# Design review: a nanobody against an Eggerthellaceae thioesterase domain-containing protein

Target sequence: MFYERIGAKFVEIDEDHAVLLTPVVDDMLQPDGILHGGMSAYLAESTANNAAKYKAPDGVRVVGLELTSTHLLPVELGDTIRSIATPVRRGGKIQVWKVEQYRESDGQLFNVSQLTTYTKRMA

Starting nanobody (VHH): QLQLVESGGGLVQAGGSLRLSCTASGSTDYMGWFRQGPGKEREFVASIWGDTGKKYYVDSVKGRFTISRDNAKNTLYLQMNSLKSEDTAVYYCAARKDLSRTSPQHWGKGTRVTVSS

The predicted pose of the binder on its target:
Amino acid sequence: MFYERIGAKFVEIDEDHAVLLTPVVDDMLQPDGILHGGMSAYLAESTANNAAKYKAPDGVRVVGLELTSTHLLPVELGDTIRSIATPVRRGGKIQVWKVEQYRESDGQLFNVSQLTTYTKRMA
Amino acid sequence: QLQLVESGGGLVQAGGSLRLSCTASGSTDYMGWFRQGPGKEREFVASIWGDTGKKYYVDSVKGRFTISRDNAKNTLYLQMNSLKSEDTAVYYCAARKDLSRTSPQHWGKGTRVTVSS
């Protein structure tokens, strides 16, 4: 997965939440030198989707339907992103997950996302 | 409720050292030091994470300040060496209990550090 290539690692993952740590590296920046909001959204979806499919049985696929992201603060090169996914509602077909992202340096919330997933049975 | 109690502030001459302590009433995922100088906004100084032990510093204190924590005592330390007049501020301890779930950031009442020339 691309997030693994940039050094992102899950420090906790289970059926009730997930925590992904991601170093901010040069390839993640917009031209102004701060973290690209699209990278925040990518990491939020990756964190929530892995939580949503944790211990999913063989023969099902959990797919994203809708992602929203609200960028609150800038993040600079050399910081670390702590992405935390927690469930809003876990239905049999529809799951909704909230993702909060913190700068590890000063502990400030810089992005909030919500992911809606659909559980699809494979033939 | 998580409570944070700072100690160790005082008056010190430039070039001197002080050690700040902050004791939390329970375990925390994040602890950090912030400071507010006269007429300034509160700014980040240093932080440490309980799960990884990773430390972060603002550039102006790198090489002079060392953050550490004793997880068994829920105590955060800041060793401040080579103090400058610019380090004069009220130093606040901050913590978050659990970042696996939404949790508020908690603050101590602060401890004053005055660096005289």

The site is the target's loop from E104 to L109 and the neighbouring strands, which carry T80, R82, I84, E100 and Y102. The starting nanobody meets it with Y30 from CDR1, framework residues F34 and F44, and S47, W49, D51 and Y56 in and around CDR2. Its CDR3 adds R96, L99, S100 and T102. Numbering is sequential along each chain and follows no antibody scheme.

All structures and outcomes are computed rather than measured, with each ranking reflecting how a structure prediction model judges that variant's interface. Each step edits the working design, the highest-ranked sequence up to that point, and is compared with it.

## Around the target's E104–G107 stretch

Step 1, Y30M+S100T, ranks lower. In the starting design, binder Y30 hydrogen-bonds to the backbone of target S105 and D106 and rests against D106 and G107, while binder S100 bonds to target E12 and touches H17. The variant has no reliable placement. Methionine lacks tyrosine's hydroxyl, but either edit could be responsible.

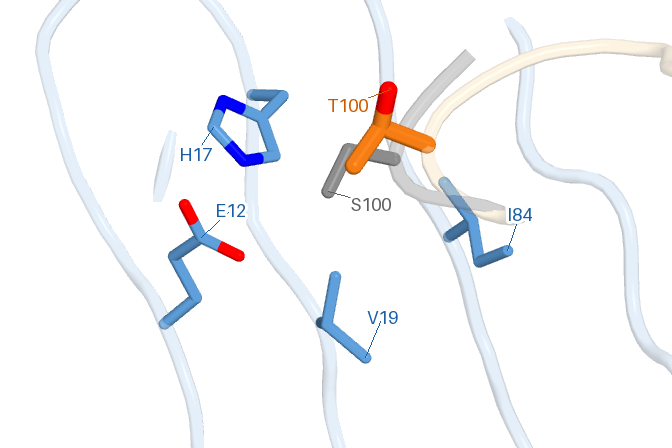
S100T near target E12, H17, V19 and I84, with the old side chain gray, the new one orange and target residues blue. Dashes in these pictures mark polar contacts in a single prediction; the text counts only contacts that most of the models share.

In step 2, S47Y+Y56L ranks far lower. Binder S47 normally hydrogen-bonds to the backbone of target S105, and binder Y56 bonds to target T80 and E104 while lying against E104 and S105. The model cannot dock the variant with confidence, so crowding at 47 and lost polar contacts at 56 are only possible causes.

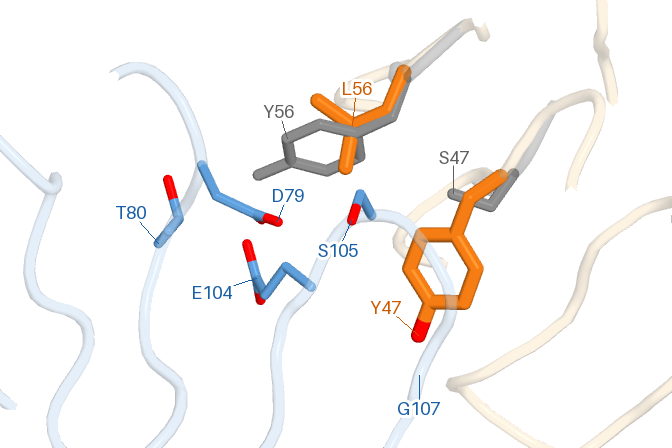
S47Y+Y56L laid onto the earlier design's pose, with target D79, T80, E104, S105 and G107.

Step 3 makes W49F+T102D and ranks far lower. Binder W49 lies against target R82 and E104 and bonds to the E104 backbone, and binder T102 bonds to target E100. Phenylalanine has no side-chain donor, and aspartate could repel E100. The new pose is uncertain, and these effects cannot be separated.

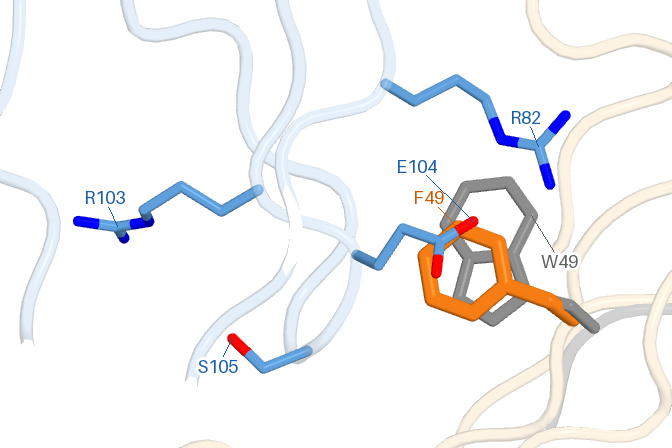
W49F laid onto the earlier design's pose, with target R82, R103, E104 and S105.

Y56L alone, step 4, also ranks far lower, so this edit needs no help from S47Y to cause a large drop. No dependable pose emerges. Leucine is hydrophobic but cannot reproduce tyrosine's hydrogen bonds to target T80 and E104 or its flat face, and either loss may matter.

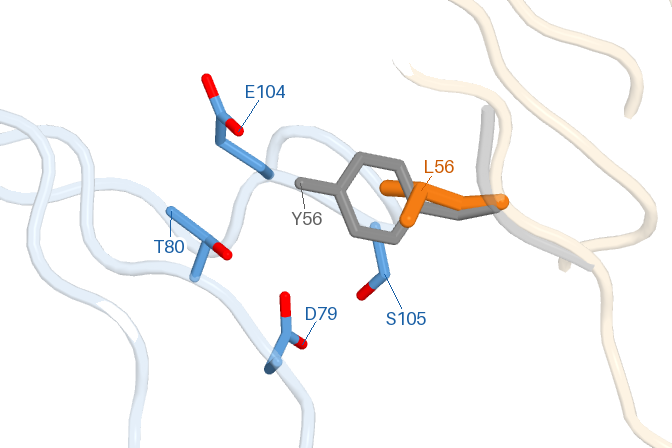
Y56L laid onto the earlier design's pose, with target D79, T80, E104 and S105.

Step 5, W49K, ranks lower. Lysine might pair with target E104, but it also brings positive charge near R82 and removes the broad ring that covers both. Its actual contacts are unresolved.

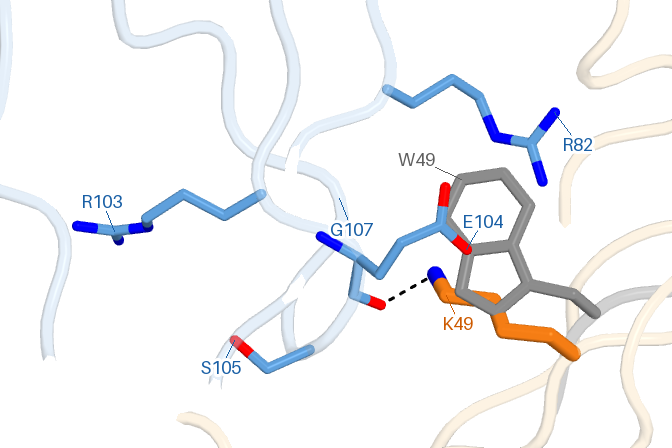
W49K with target R82, R103, E104, S105 and G107.

With Y30H, step 6 ranks far lower. Histidine is aromatic and polar, yet probably too short to reach the backbone of target S105 and D106 as tyrosine does. The modelled complex is too uncertain to confirm this.

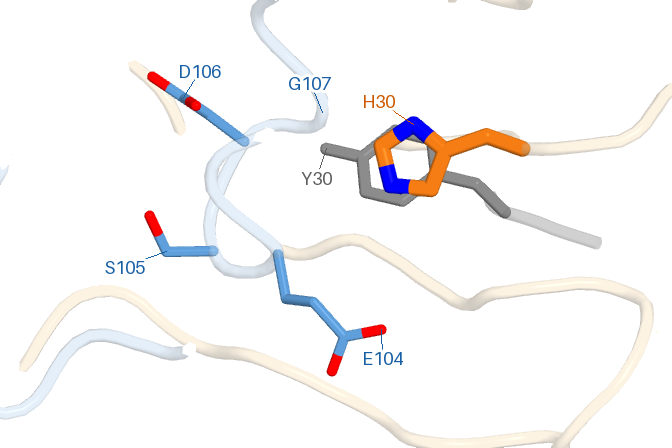
Y30H with target E104, S105, D106 and G107.

## CDR2 and its flanks, facing target T80 and E104

Step 7, K54N, ranks higher and becomes the working design. Binder K54 only grazes target T80 and E104, N54 only grazes E104, and binder Y56 loses its hydrogen bond to T80. These contacts do not explain the gain, though they suggest that the bond to T80 is dispensable.

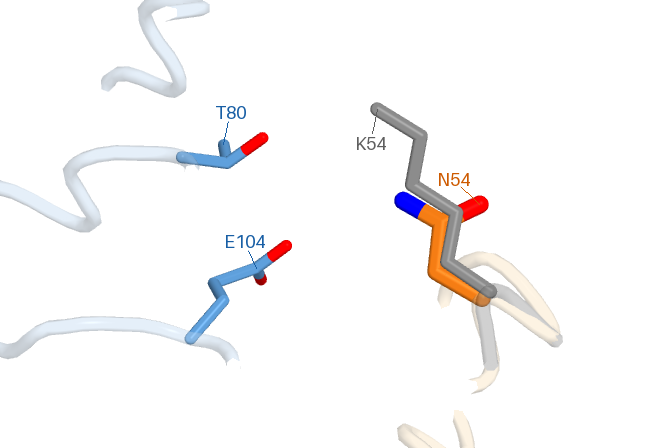
K54N with target T80 and E104.

In step 8, S47I ranks far lower. The edit removes the hydroxyl that bonds to the backbone of target S105 and leaves no trustworthy pose. Together with step 2, it suggests that a position this close to the target's loop suits a small polar side chain.

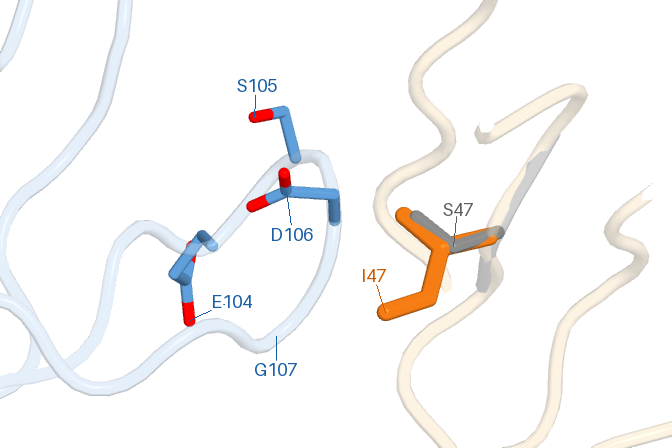
S47I laid onto the earlier design's pose, with target E104, S105, D106 and G107.

Y56N, step 9, ranks far lower. Binder Y56 here bonds to target E104 and leans on E104 and S105, whereas the asparagine variant cannot be placed reliably. Since leucine also falls short, the position seems to need tyrosine's combination of reach, ring and hydroxyl.

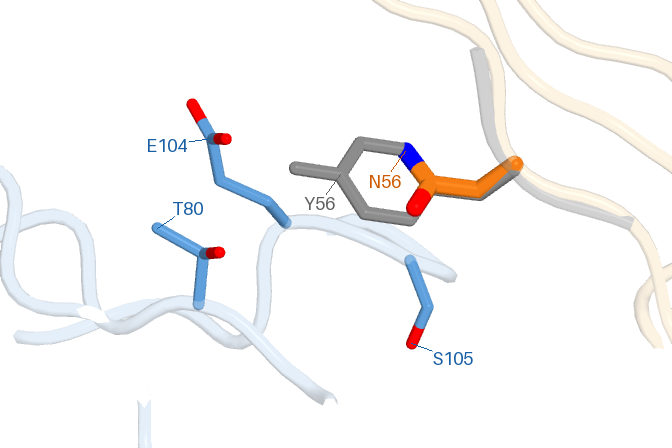
Y56N laid onto the earlier design's pose, with target T80, E104 and S105.

Step 10 pairs Y30T+Y56T and ranks far lower. In the working design, binder Y30 covers target D106 and G107, and Y56 covers E104 and S105. Threonine keeps a hydroxyl but probably holds it too near the binder's backbone. The pose is unsettled, and each edit's share is unknown.

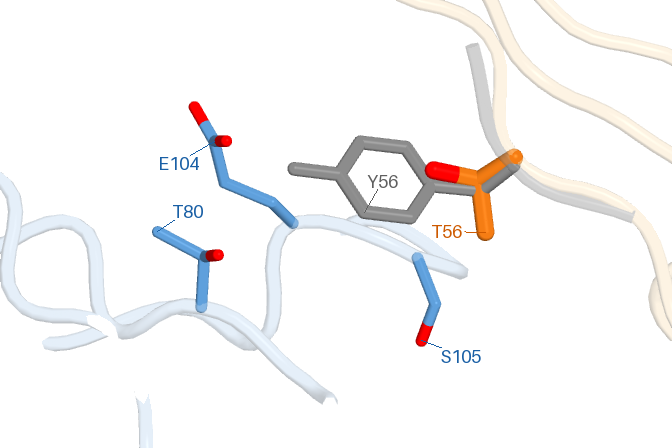
Y56T laid onto the earlier design's pose, with target T80, E104 and S105.

## CDR3, binder position 29 and the target's strands

Step 11, D98S+R101S, ranks higher, and both edits join K54N in the working design. Binder position 98 has no persistent target contact before or after. Binder R101 brushes target D16 and H17, whereas S101 brushes K98 and E100, and binder S100 no longer rests on H17. Small neutral residues may let CDR3 settle differently on the strands, but neither edit can be credited alone.

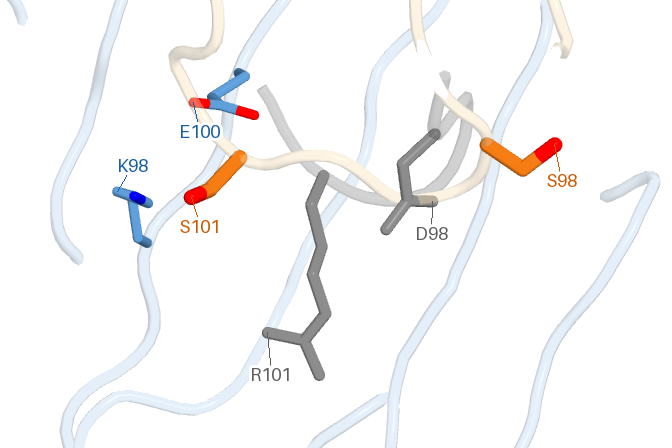
D98S+R101S with target K98 and E100, the old binder laid onto the new pose.

In step 12, D29Y ranks lower. Binder D29 has no lasting target contact, while Y29 hydrogen-bonds to target R82, and binder S101 gains bonds to target E100 and Y102. The contacts leave the drop unexplained: added hydrogen bonds do not guarantee a higher rank.

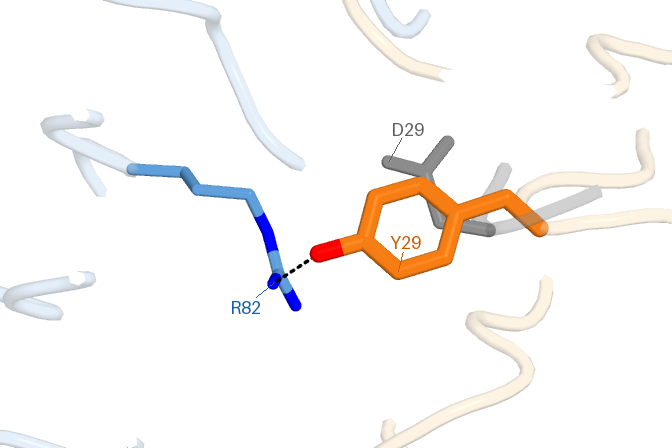
D29Y with target R82.

D29L, step 13, ranks higher and is carried forward. Like the aspartate, L29 makes no consistent contact with the target. Elsewhere, binder L99 gains packing against target R82 and Y102, binder R96 loses its packing against Y102, and binder Y56 regains its bond to target T80. The benefit is plausibly indirect, through the seating of CDR3.

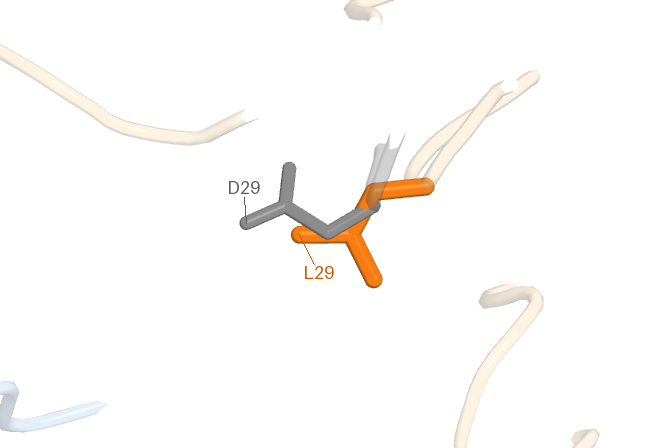
D29L, with no target residue close enough to be drawn.

## Where the target's loop meets its strands

Step 14, W49I, ranks far lower. Binder I49 still touches target E104 but loses tryptophan's contact with R82 and its bond to the E104 backbone. Binder S47 also loses its bond to that backbone, L99 trades target I84 for G107, and Y56 picks up target D79. The smaller side chain appears to disturb the surrounding fit.

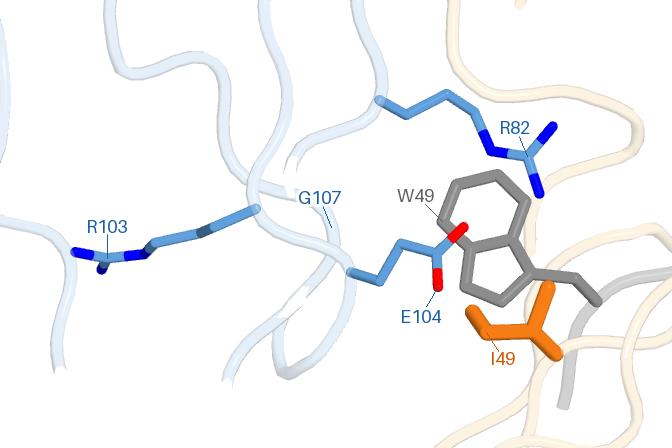
W49I with target R82, R103, E104 and G107.

With Y30K, step 15 ranks far lower. Binder Y30 now bonds to the backbone of target S105 and lies along S105, D106 and G107. The lysine variant has no well-defined placement, and a flexible charged chain is probably a poor substitute for the ring, even beside acidic D106.

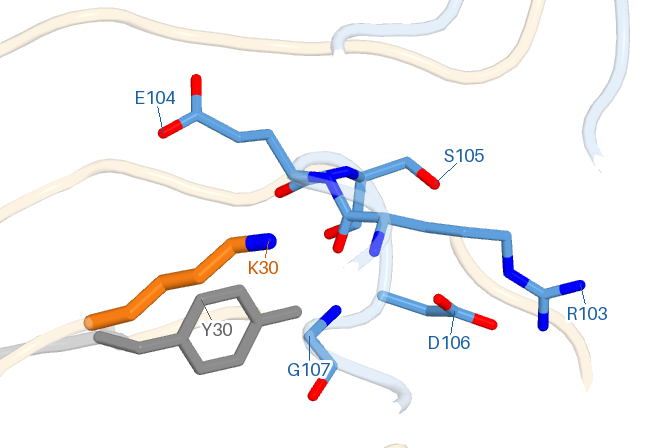
Y30K laid onto the earlier design's pose, with target R103, E104, S105, D106 and G107.

Step 16, S101T, ranks about level and is not kept. In the working design, binder S101 bonds through its backbone to target E100 and Y102, and through its hydroxyl to E100. T101 only skims those residues, and binder Y30 loses its packing against target S105. The similar rank suggests that these contacts are not decisive.

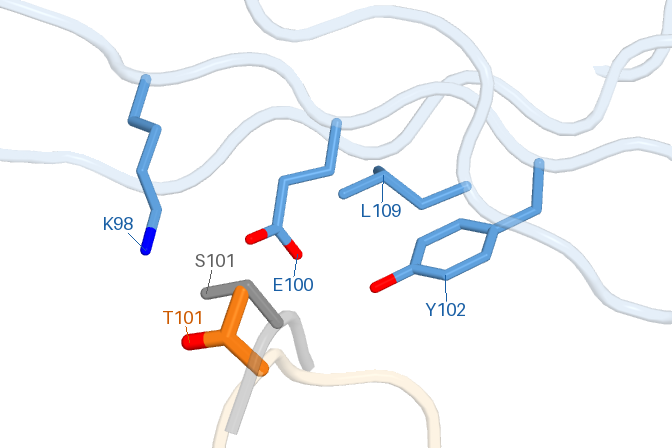
S101T with target K98, E100, Y102 and L109.

In step 17, W49Y ranks lower. Tyrosine keeps the packing against target R82 and E104 and the bond to the E104 backbone. However, binder Y30 loses its packing against target S105, Y56 its bond to T80, and L99 its contact with R82. Tryptophan's larger ring may help hold its neighbours in register.

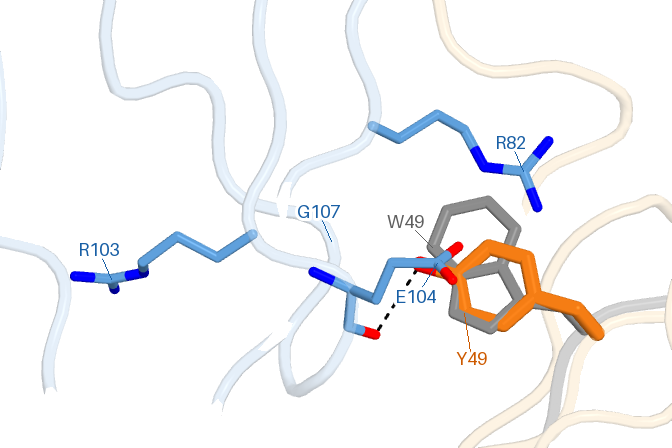
W49Y with target R82, R103, E104 and G107.

## The whole interface

The best design of the series carries D29L+K54N+D98S+R101S. It ranks far higher than the start, and its interface is predicted with confidence.

Final sequence: QLQLVESGGGLVQAGGSLRLSCTASGSTLYMGWFRQGPGKEREFVASIWGDTGNKYYVDSVKGRFTISRDNAKNTLYLQMNSLKSEDTAVYYCAARKSLSSTSPQHWGKGTRVTVSS

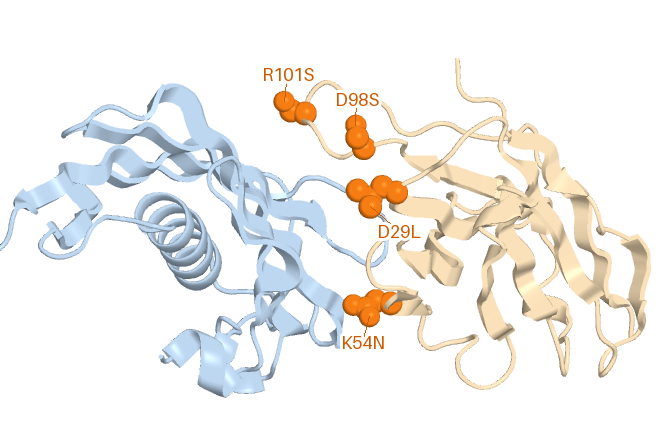
The whole final complex, with the target pale blue, the binder pale orange and the side chains that differ from the start as orange spheres.

The predictions favor a binder that surrounds the target's E104–G107 stretch with aromatic rings and hydrogen-bonds to its backbone. That means tyrosine at binder positions 30 and 56, tryptophan at 49 and a small serine at 47. Binder F34 and F44 also rest on this loop, and D51 forms a salt bridge with target R82, though no step tests those positions.

Along the strands, the favored arrangement puts hydrophobic binder L99 against target R82, I84 and Y102, with the backbone of binder S100 bonding to Y102 and that of S101 to E100 and Y102. At the margins, the predictions prefer leucine at 29, asparagine at 54 and the serine pair at 98 and 101 to the original charged residues, and they tolerate threonine at 101. Removing charge is not enough in itself, as tyrosine at 29 shows. They disfavor bulk at 47 and every replacement tried at 30, 49 and 56, including other aromatic rings and lysines placed beside the target's acidic loop.